A binder for this surface has to satisfy several kinds of chemistry at once. Acidic side chains cluster in one part, basic ones lie close by, and between them are greasy and aromatic patches that would rather be covered than left in water. A charge that suits one neighbor can repel the next, and a bulky group needs a place to lie. The target is a nucleotidyl transferase AbiEii/AbiGii toxin family protein from bacteria, and the sequence shown may be one domain of it. The binder is a nanobody.

Target sequence: MATAFDRLADLLRALNEESVCYILFGGQAVNLHGIPRFTDDIDLFVEPTDENVERLRHALRRLWNDPAIEEIQAVDLRGDYAVIRYGTPDGFPIDLAARIGDAFRFEDVQSETLMVGTVPARVATARMLYRMKRDTMRPIDHADAADLKAKFAINDD

Starting nanobody: QVQLQESGGGLVQPGGSLRLSCIASGRTSSIYEMGWFRQVPGKERTFVSGIPLGTNEQYYVNSVKGRFTISRDRAKNTVYLQMNSLKPEDTAVYYCAASFNGYVPHYWGQGTQVTVSS

Modelled complex:
Amino acid sequence: MATAFDRLADLLRALNEESVCYILFGGQAVNLHGIPRFTDDIDLFVEPTDENVERLRHALRRLWNDPAIEEIQAVDLRGDYAVIRYGTPDGFPIDLAARIGDAFRFEDVQSETLMVGTVPARVATARMLYRMKRDTMRPIDHADAADLKAKFAINDD
Amino acid sequence: QVQLQESGGGLVQPGGSLRLSCIASGRTSSIYEMGWFRQVPGKERTFVSGIPLGTNEQYYVNSVKGRFTISRDRAKNTVYLQMNSLKPEDTAVYYCAASFNGYVPHYWGQGTQVTVSS
């Protein structure tokens, strides 16, 4: 049975092999920065071009034979909501975001490379995760923001 | 497109009460959650209270628990913040906020001033 770590690594490997433009964020990214989180969700910022979303669908097809993959379309990432939730056949969700409000578009997200086992991943920086989480309406995000600020000595600005 | 309009701010003595209202208009059917933030000049805007519209759960920052109550009038697309036992440290501009997906808010109101002073 694949672990949550193994599932993340397999997904990221597929994304890399198909040259998908993505940035990992959310709770999994917080874990990779050394702040422990129990999370099943995988959160990906993606560039919302037709070409990149086709590459994304190719990556997902390497992992699952699921017709719902074909419903993932770039046009739905370019709208006001700019988030798609894909429920994988393995029972965990992948949230695909291209924009969060007017605050964060794909090109605005600062990232760095971190390793998930042997798999290199583009991961939102600790400062970027802090900015994404400090202004939500969810207490768990605010706790994450506080932990990130303290651990990485992040200044507000 | 969603527009948020706050009302109900004002000047009140310590221990007093105010009730803030936030009316949402426009494409409101897609709002996932609404809530309140506040900002003291020269400081960052901070979370006060939130209400996911699907579950009607209520969230509060610790400093206001037991004193503030968030509620919703679904028919009027309105969220309220009842503020009781107000303290000078509650003085701030209060902003209504709305989110479509549980991340940072997508829309903000213009803000309403609350001043707690003798």

Both chains are numbered sequentially from the first residue shown, so the nanobody numbers are not those of a standard antibody scheme. On the target, the acids are D41, D43, D95, D135 and D141, the bases R85, R134 and R138, and the less polar surface includes V83, I100, M137 and P139, with Y81 and F25 as aromatic neighbors. The structures are models, and each verdict below rests on computed estimates of the interface, not on measured binding. The starting nanobody has no reliably modelled placement on the target, so at first there are no contacts to reason from.

## Design 1: M34->W, N101->F, V104->L, H106->R

Four edits are made together in the starting nanobody: M34->W in CDR1, and N101->F, V104->L and H106->R in CDR3. What the old residues touch is unknown, for want of a dependable pose. The set is predicted to destabilize the complex, so the start remains the best design so far. The new side chains have no trustworthy placement either, and neither the cause nor the edit responsible can be named.

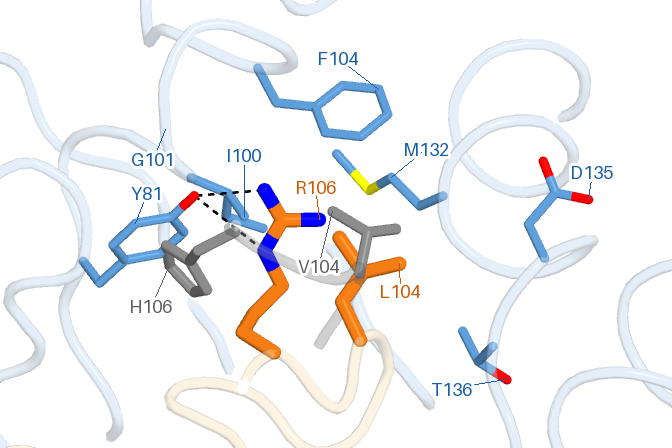
V104->L and H106->R near the target's Y81, I100, G101, F104, M132, D135 and T136, with old side chains gray, new ones orange and target residues blue. Throughout, dashed lines are the polar contacts of just the one model drawn; the text follows the consensus of the predictions, so the two can differ.

## Design 2: A98->G

This single edit, again in the starting nanobody, trims the small A98 of CDR3 to glycine. The contacts of A98 are not known. The change is predicted to destabilize the complex, and it is not kept. With no reliable pose before or after, the contacts offer no explanation.

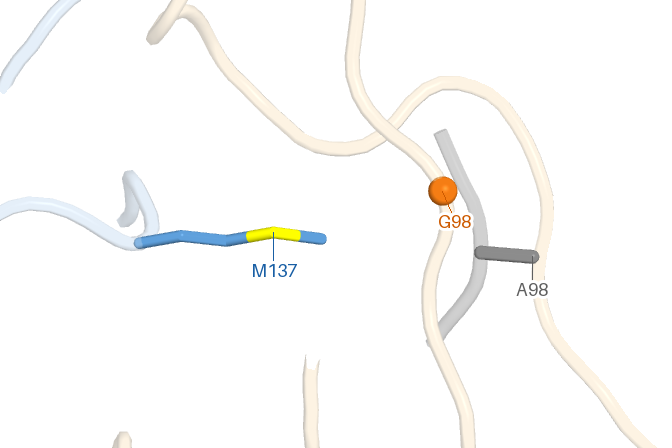
A98->G near the target's M137.

## Design 3: Y59->W

Y59 lies in CDR2, and the edit exchanges one aromatic residue for a larger one. The contacts of the tyrosine are unresolved. The edit is predicted to stabilize the complex, and W59 is carried forward in the new best design so far. The tryptophan now rests against the target's M137, R138 and P139. Its larger aromatic surface probably covers this mostly greasy patch better than tyrosine could.

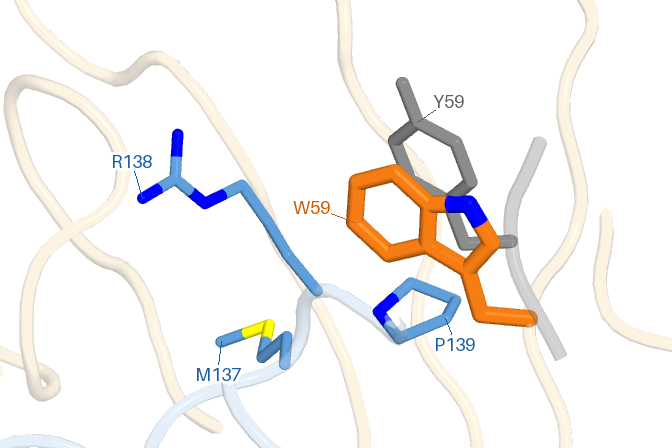
Y59->W near the target's M137, R138 and P139.

## Design 4: P105->R

With W59 in place, the binder's P105 in CDR3 makes light contact with the target's G101, D102, D135 and M137. The edit puts a long, positively charged arginine there. It is predicted to destabilize the complex strongly, and P105 stays. The model no longer settles on a dependable pose. Arginine's charge could in principle suit the nearby acids, so its much greater size is the likelier problem.

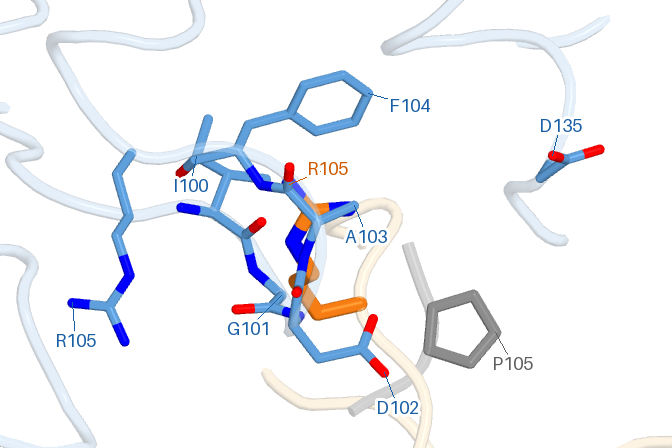
P105->R laid onto the earlier design's pose, near the target's I100, G101, D102, A103, F104, R105 and D135.

## Design 5: G35->R

G35, in CDR1, has no side chain and only grazes the target's M137. The edit replaces it with arginine. A large destabilization of the complex is predicted, so glycine is retained. No reliable contacts remain to inspect. A plausible reason is size, since a long charged chain has to fit where there was almost nothing.

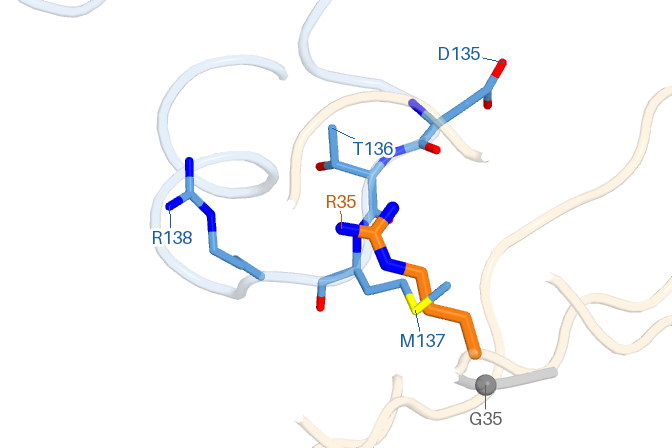
G35->R laid onto the earlier design's pose, near the target's D135, T136, M137 and R138.

## Design 6: S99->T

S99 in CDR3 has a slight contact with the target's M137. Threonine keeps the hydroxyl and adds a methyl group. This edit is predicted to destabilize the complex, and S99 is kept. The confident pose is lost, and so modest a change in chemistry doesn't make the reason obvious.

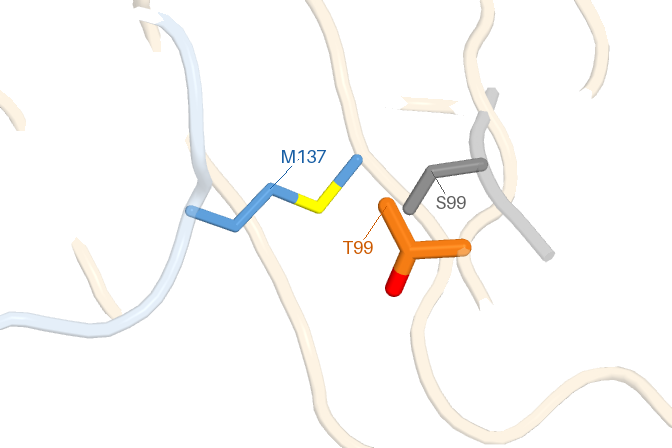
S99->T near the target's M137.

## Design 7: G102->P

G102 of CDR3 lies lightly against the target's R138 and D141. The edit gives this position a proline. The complex is predicted to be destabilized, and the best design so far does not change. Yet P102 sits more firmly against R138, while the binder's N101 now reaches V83 and its P105 settles on M137. The added contacts don't explain the loss.

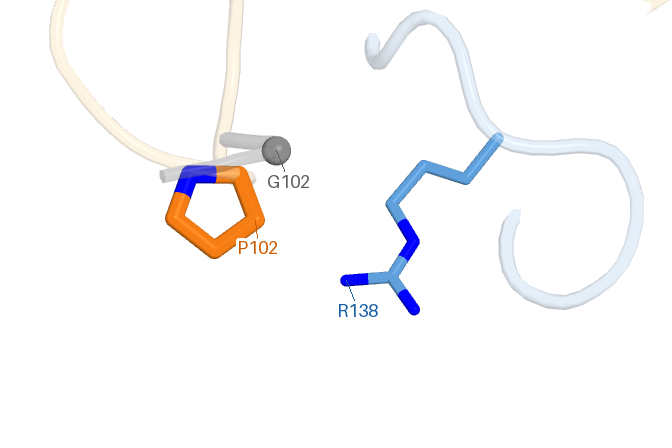
G102->P near the target's R138.

## Design 8: S99->D

The edit returns to S99 and its faint contact with the target's M137, this time introducing a negative charge. It is predicted to stabilize the complex, so D99 joins W59 in the new best design so far. D99 itself touches M137 no more than serine did. The visible difference is elsewhere: the binder's E33, in CDR1, now lies against the target's R138, an encounter of opposite charges that may contribute.

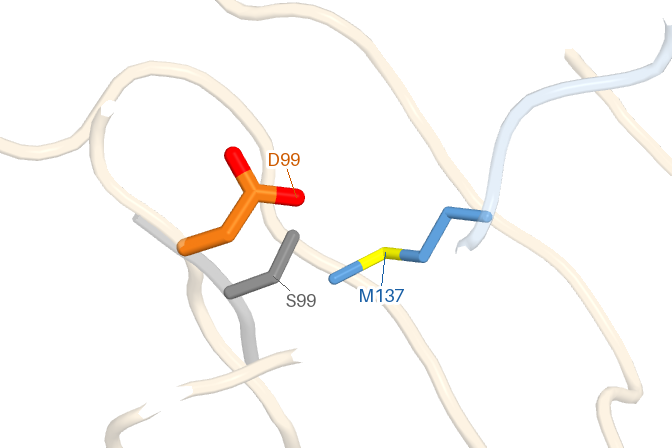
S99->D near the target's M137.

## Design 9: G102->K

In the design carrying W59 and D99, G102 lightly touches the target's T136, R138 and D141. The edit supplies a long, positively charged lysine. It is predicted to destabilize the complex and is not carried forward. K102 nonetheless forms salt bridges with D41, D43 and D95 and lies along R138, while the binder's N101 gains V83 and P105 gains M137. Its charge is also close to the like charge of R85, but the contacts as a whole don't account for the result.

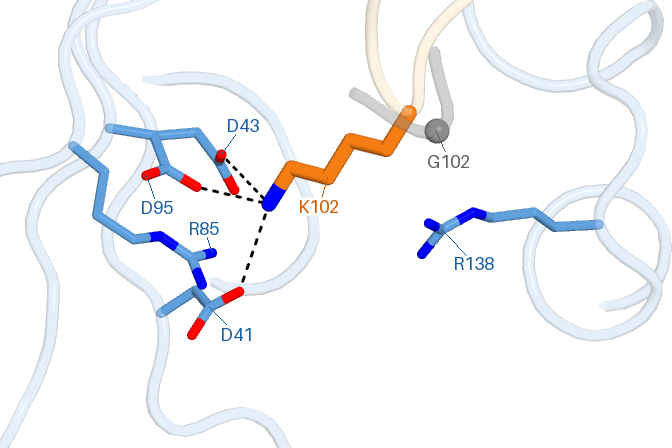
G102->K near the target's D41, D43, R85, D95 and R138.

## Design 10: H106->R

H106, near the end of CDR3, rests on the target's G101. The edit swaps it for the longer, positively charged arginine, with no other change. The prediction is a strong destabilization of the complex, and H106 remains. No dependable pose survives, so what goes wrong around the arginine can't be read from its contacts.

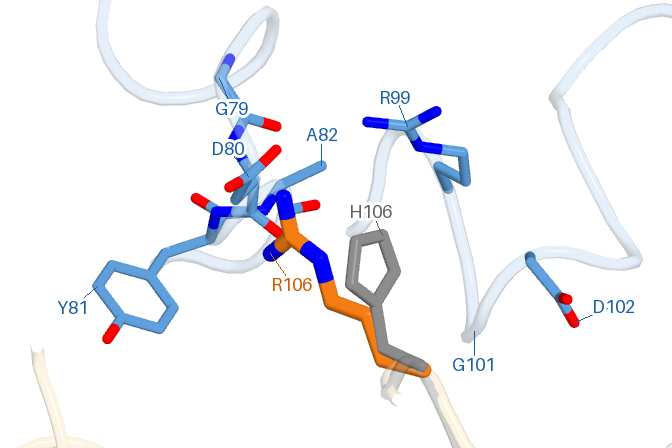
H106->R laid onto the earlier design's pose, near the target's G79, D80, Y81, A82, R99, G101 and D102.

## Design 11: F100->E

The aromatic F100 of CDR3 lies against the target's D80 and Y81. The edit replaces its ring with a negatively charged chain. The complex is predicted to be about as stable as before, and the best design so far keeps F100. E100 retains Y81 but not D80, which is unsurprising for two negative charges. The binder's N101 side chain gains a hydrogen bond to the backbone of Y81 and H106 reaches Y81, whereas V104 lets go of I100. These gains and losses may roughly cancel.

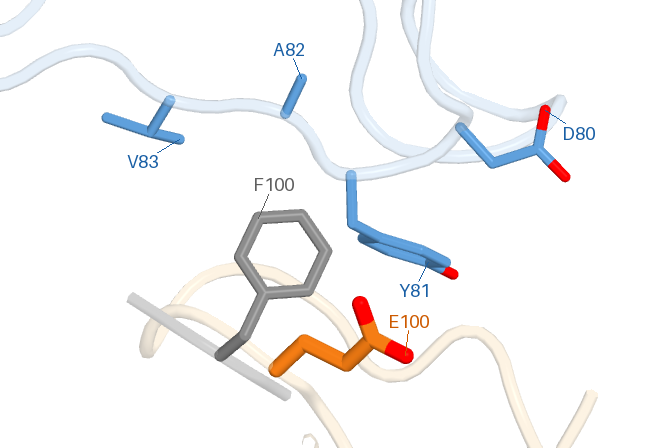
F100->E near the target's D80, Y81, A82 and V83.

## Design 12: V104->A

The binder's V104, in CDR3, covers the target's I100, F104 and D135. The edit shortens it to alanine. This is predicted to destabilize the complex, so valine stays. A104 only skims I100, G101, D135 and T136, although N101 of the binder picks up V83. The smaller side chain probably covers less of the greasy surface around I100 and F104.

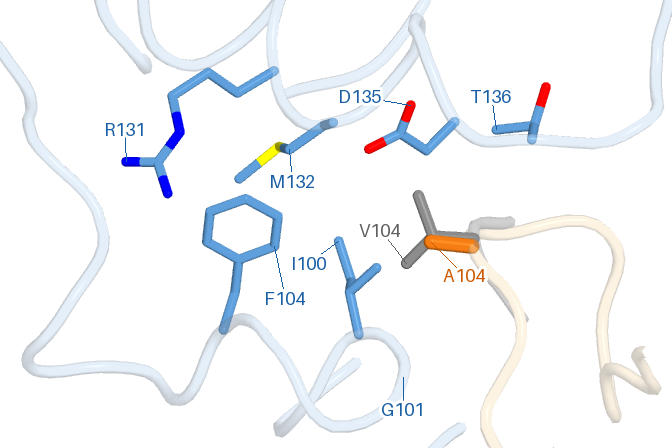
V104->A near the target's I100, G101, F104, R131, M132, D135 and T136.

## Design 13: S30->N, A97->L, F100->I, Y107->E

Four edits are combined here. In CDR1, S30 hydrogen-bonds with the target's Y81 and lies against it. In CDR3, A97 lightly meets M137, F100 covers D80 and Y81, and Y107 just reaches D80. Together the edits are predicted to destabilize the complex strongly, and none is kept. The confident pose disappears, and with it any view of the new contacts. No single edit can be blamed.

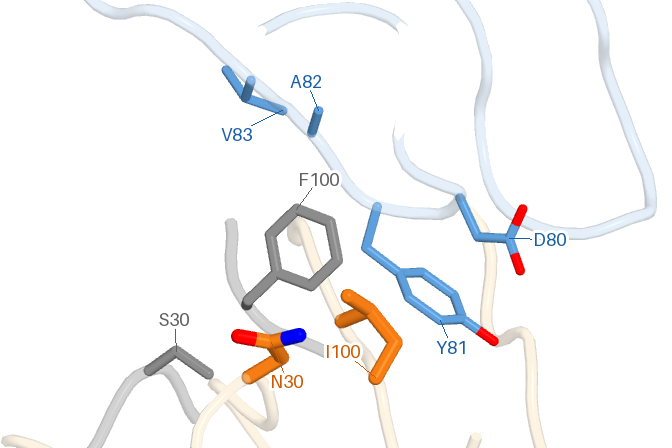
S30->N and F100->I near the target's D80, Y81, A82 and V83.

## Design 14: F100->E, G102->K, V104->A, H106->R

This design joins four CDR3 edits, each already tried alone. Before the change, F100 touches the target's D80 and Y81, G102 skims T136, R138 and D141, V104 covers I100, F104 and D135, and H106 rests on G101. The combination is predicted to stabilize the complex, and all four edits join W59 and D99 in the new best design so far.

K102 again bridges to D41, D43 and D95, beside R138 and the like-charged R85. R106 now lies on Y81, A104 lightly touches Y81 and I100, and E100 has no lasting contact. Elsewhere on the binder, N101 hydrogen-bonds through its side chain to the backbone of Y81 and touches V83, while Y103 reaches D43. The edits seem to depend on one another, since none of them is predicted to help alone, and the benefit can't be divided among them.

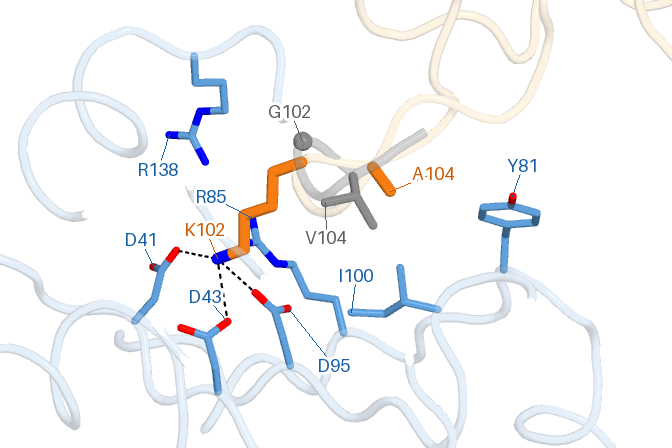
G102->K and V104->A near the target's D41, D43, Y81, R85, D95, I100 and R138.

## Design 15: A98->D, D99->E, N101->A, R106->L

Four more CDR3 edits are made at once. A98 has a slight contact with the target's M137, and D99 sits more firmly on the same residue. N101 holds the backbone of Y81 and touches V83, and R106 lies on Y81. The group is predicted to destabilize the complex strongly, and the best design so far is unchanged. The pose is no longer reliable. The edits remove N101's polar side chain and R106's charge, but their separate effects are unknown.

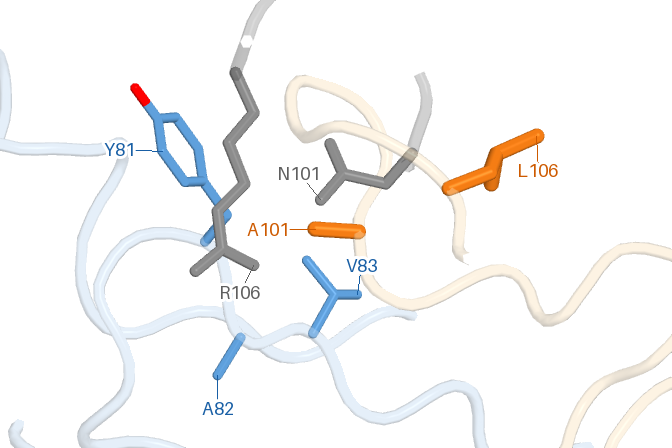
N101->A and R106->L near the target's Y81, A82 and V83.

## Design 16: R106->N

Here R106, resting on the target's Y81, is changed alone to the shorter, uncharged asparagine. The complex is predicted to be strongly destabilized, so R106 stays. N106 still touches Y81, but the binder's E33 loses R138 and its Y103 loses D43. Within this version of the loop, the length or charge of arginine appears to matter beyond the one contact it makes.

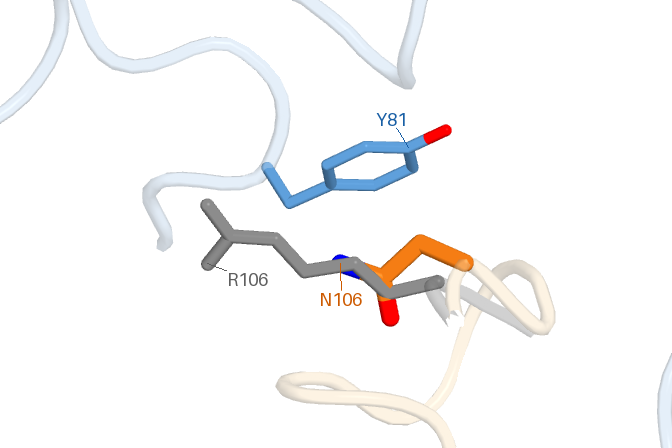
R106->N near the target's Y81.

## Design 17: E33->H

E33, in CDR1, lies against the target's R138, and the edit replaces its negative charge with a histidine ring. This is predicted to destabilize the complex, and E33 is retained. H33 touches both M137 and R138. W59 also gains H142, K102 packs against D95, and Y103 gains A97, while the framework residue F47 loses M137. Losing the opposite charge beside R138 may outweigh the extra contacts.

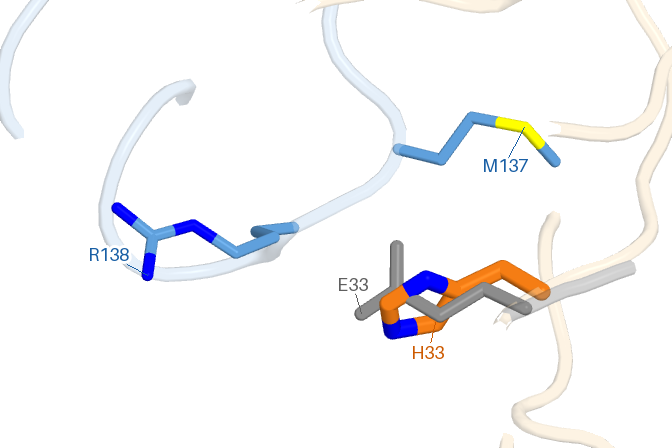
E33->H near the target's M137 and R138.

The best design overall is therefore the one from Design 14, which differs from the start by Y59->W, S99->D, F100->E, G102->K, V104->A and H106->R. It is predicted to stabilize the complex strongly relative to the start, and its modelled interface is held with moderate confidence.

Final nanobody: QVQLQESGGGLVQPGGSLRLSCIASGRTSSIYEMGWFRQVPGKERTFVSGIPLGTNEQWYVNSVKGRFTISRDRAKNTVYLQMNSLKPEDTAVYYCAADENKYAPRYWGQGTQVTVSS

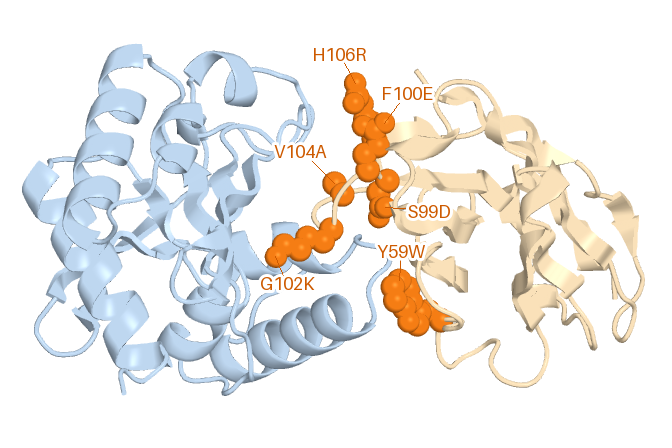
The whole final complex, with the target pale blue, the binder pale orange and the side chains that differ from the start shown as orange spheres.

## What this target wants from a binder

The predictions favor a large aromatic side chain at binder position 59, where tryptophan covers the target's M137, R138 and P139. At position 33 they favor an acid facing R138, since histidine does worse despite touching more. Aspartate is favored over serine at 99, and threonine is not, though the contact with M137 doesn't show why.

The loop from 100 to 106 is best treated as a unit. Lysine at 102 can answer the acids D41, D43 and D95, but the predictions favor it only alongside the edits at 100, 104 and 106. Arginine at 106 is likewise unfavorable alone, yet asparagine is much worse than arginine once the other edits are present. Valine is preferred to alanine at 104 when that is the only change, and glutamate at 100 is neutral by itself.

N101 deserves caution: its polar side chain reaches the backbone of Y81, and both designs that replace it do worse, though always with other edits. Y103, which meets F25, D43, V83 and I100, and the framework residues F37, E44 and F47 also contribute modelled contacts, with E44 bridging to R134, but none of these was varied.

What the predictions most clearly advise against is arginine at 35 or 105, where glycine and proline are strongly preferred. They also caution against judging an edit by its new contacts alone, because proline and lysine at 102 both gain contacts and still do worse as single changes.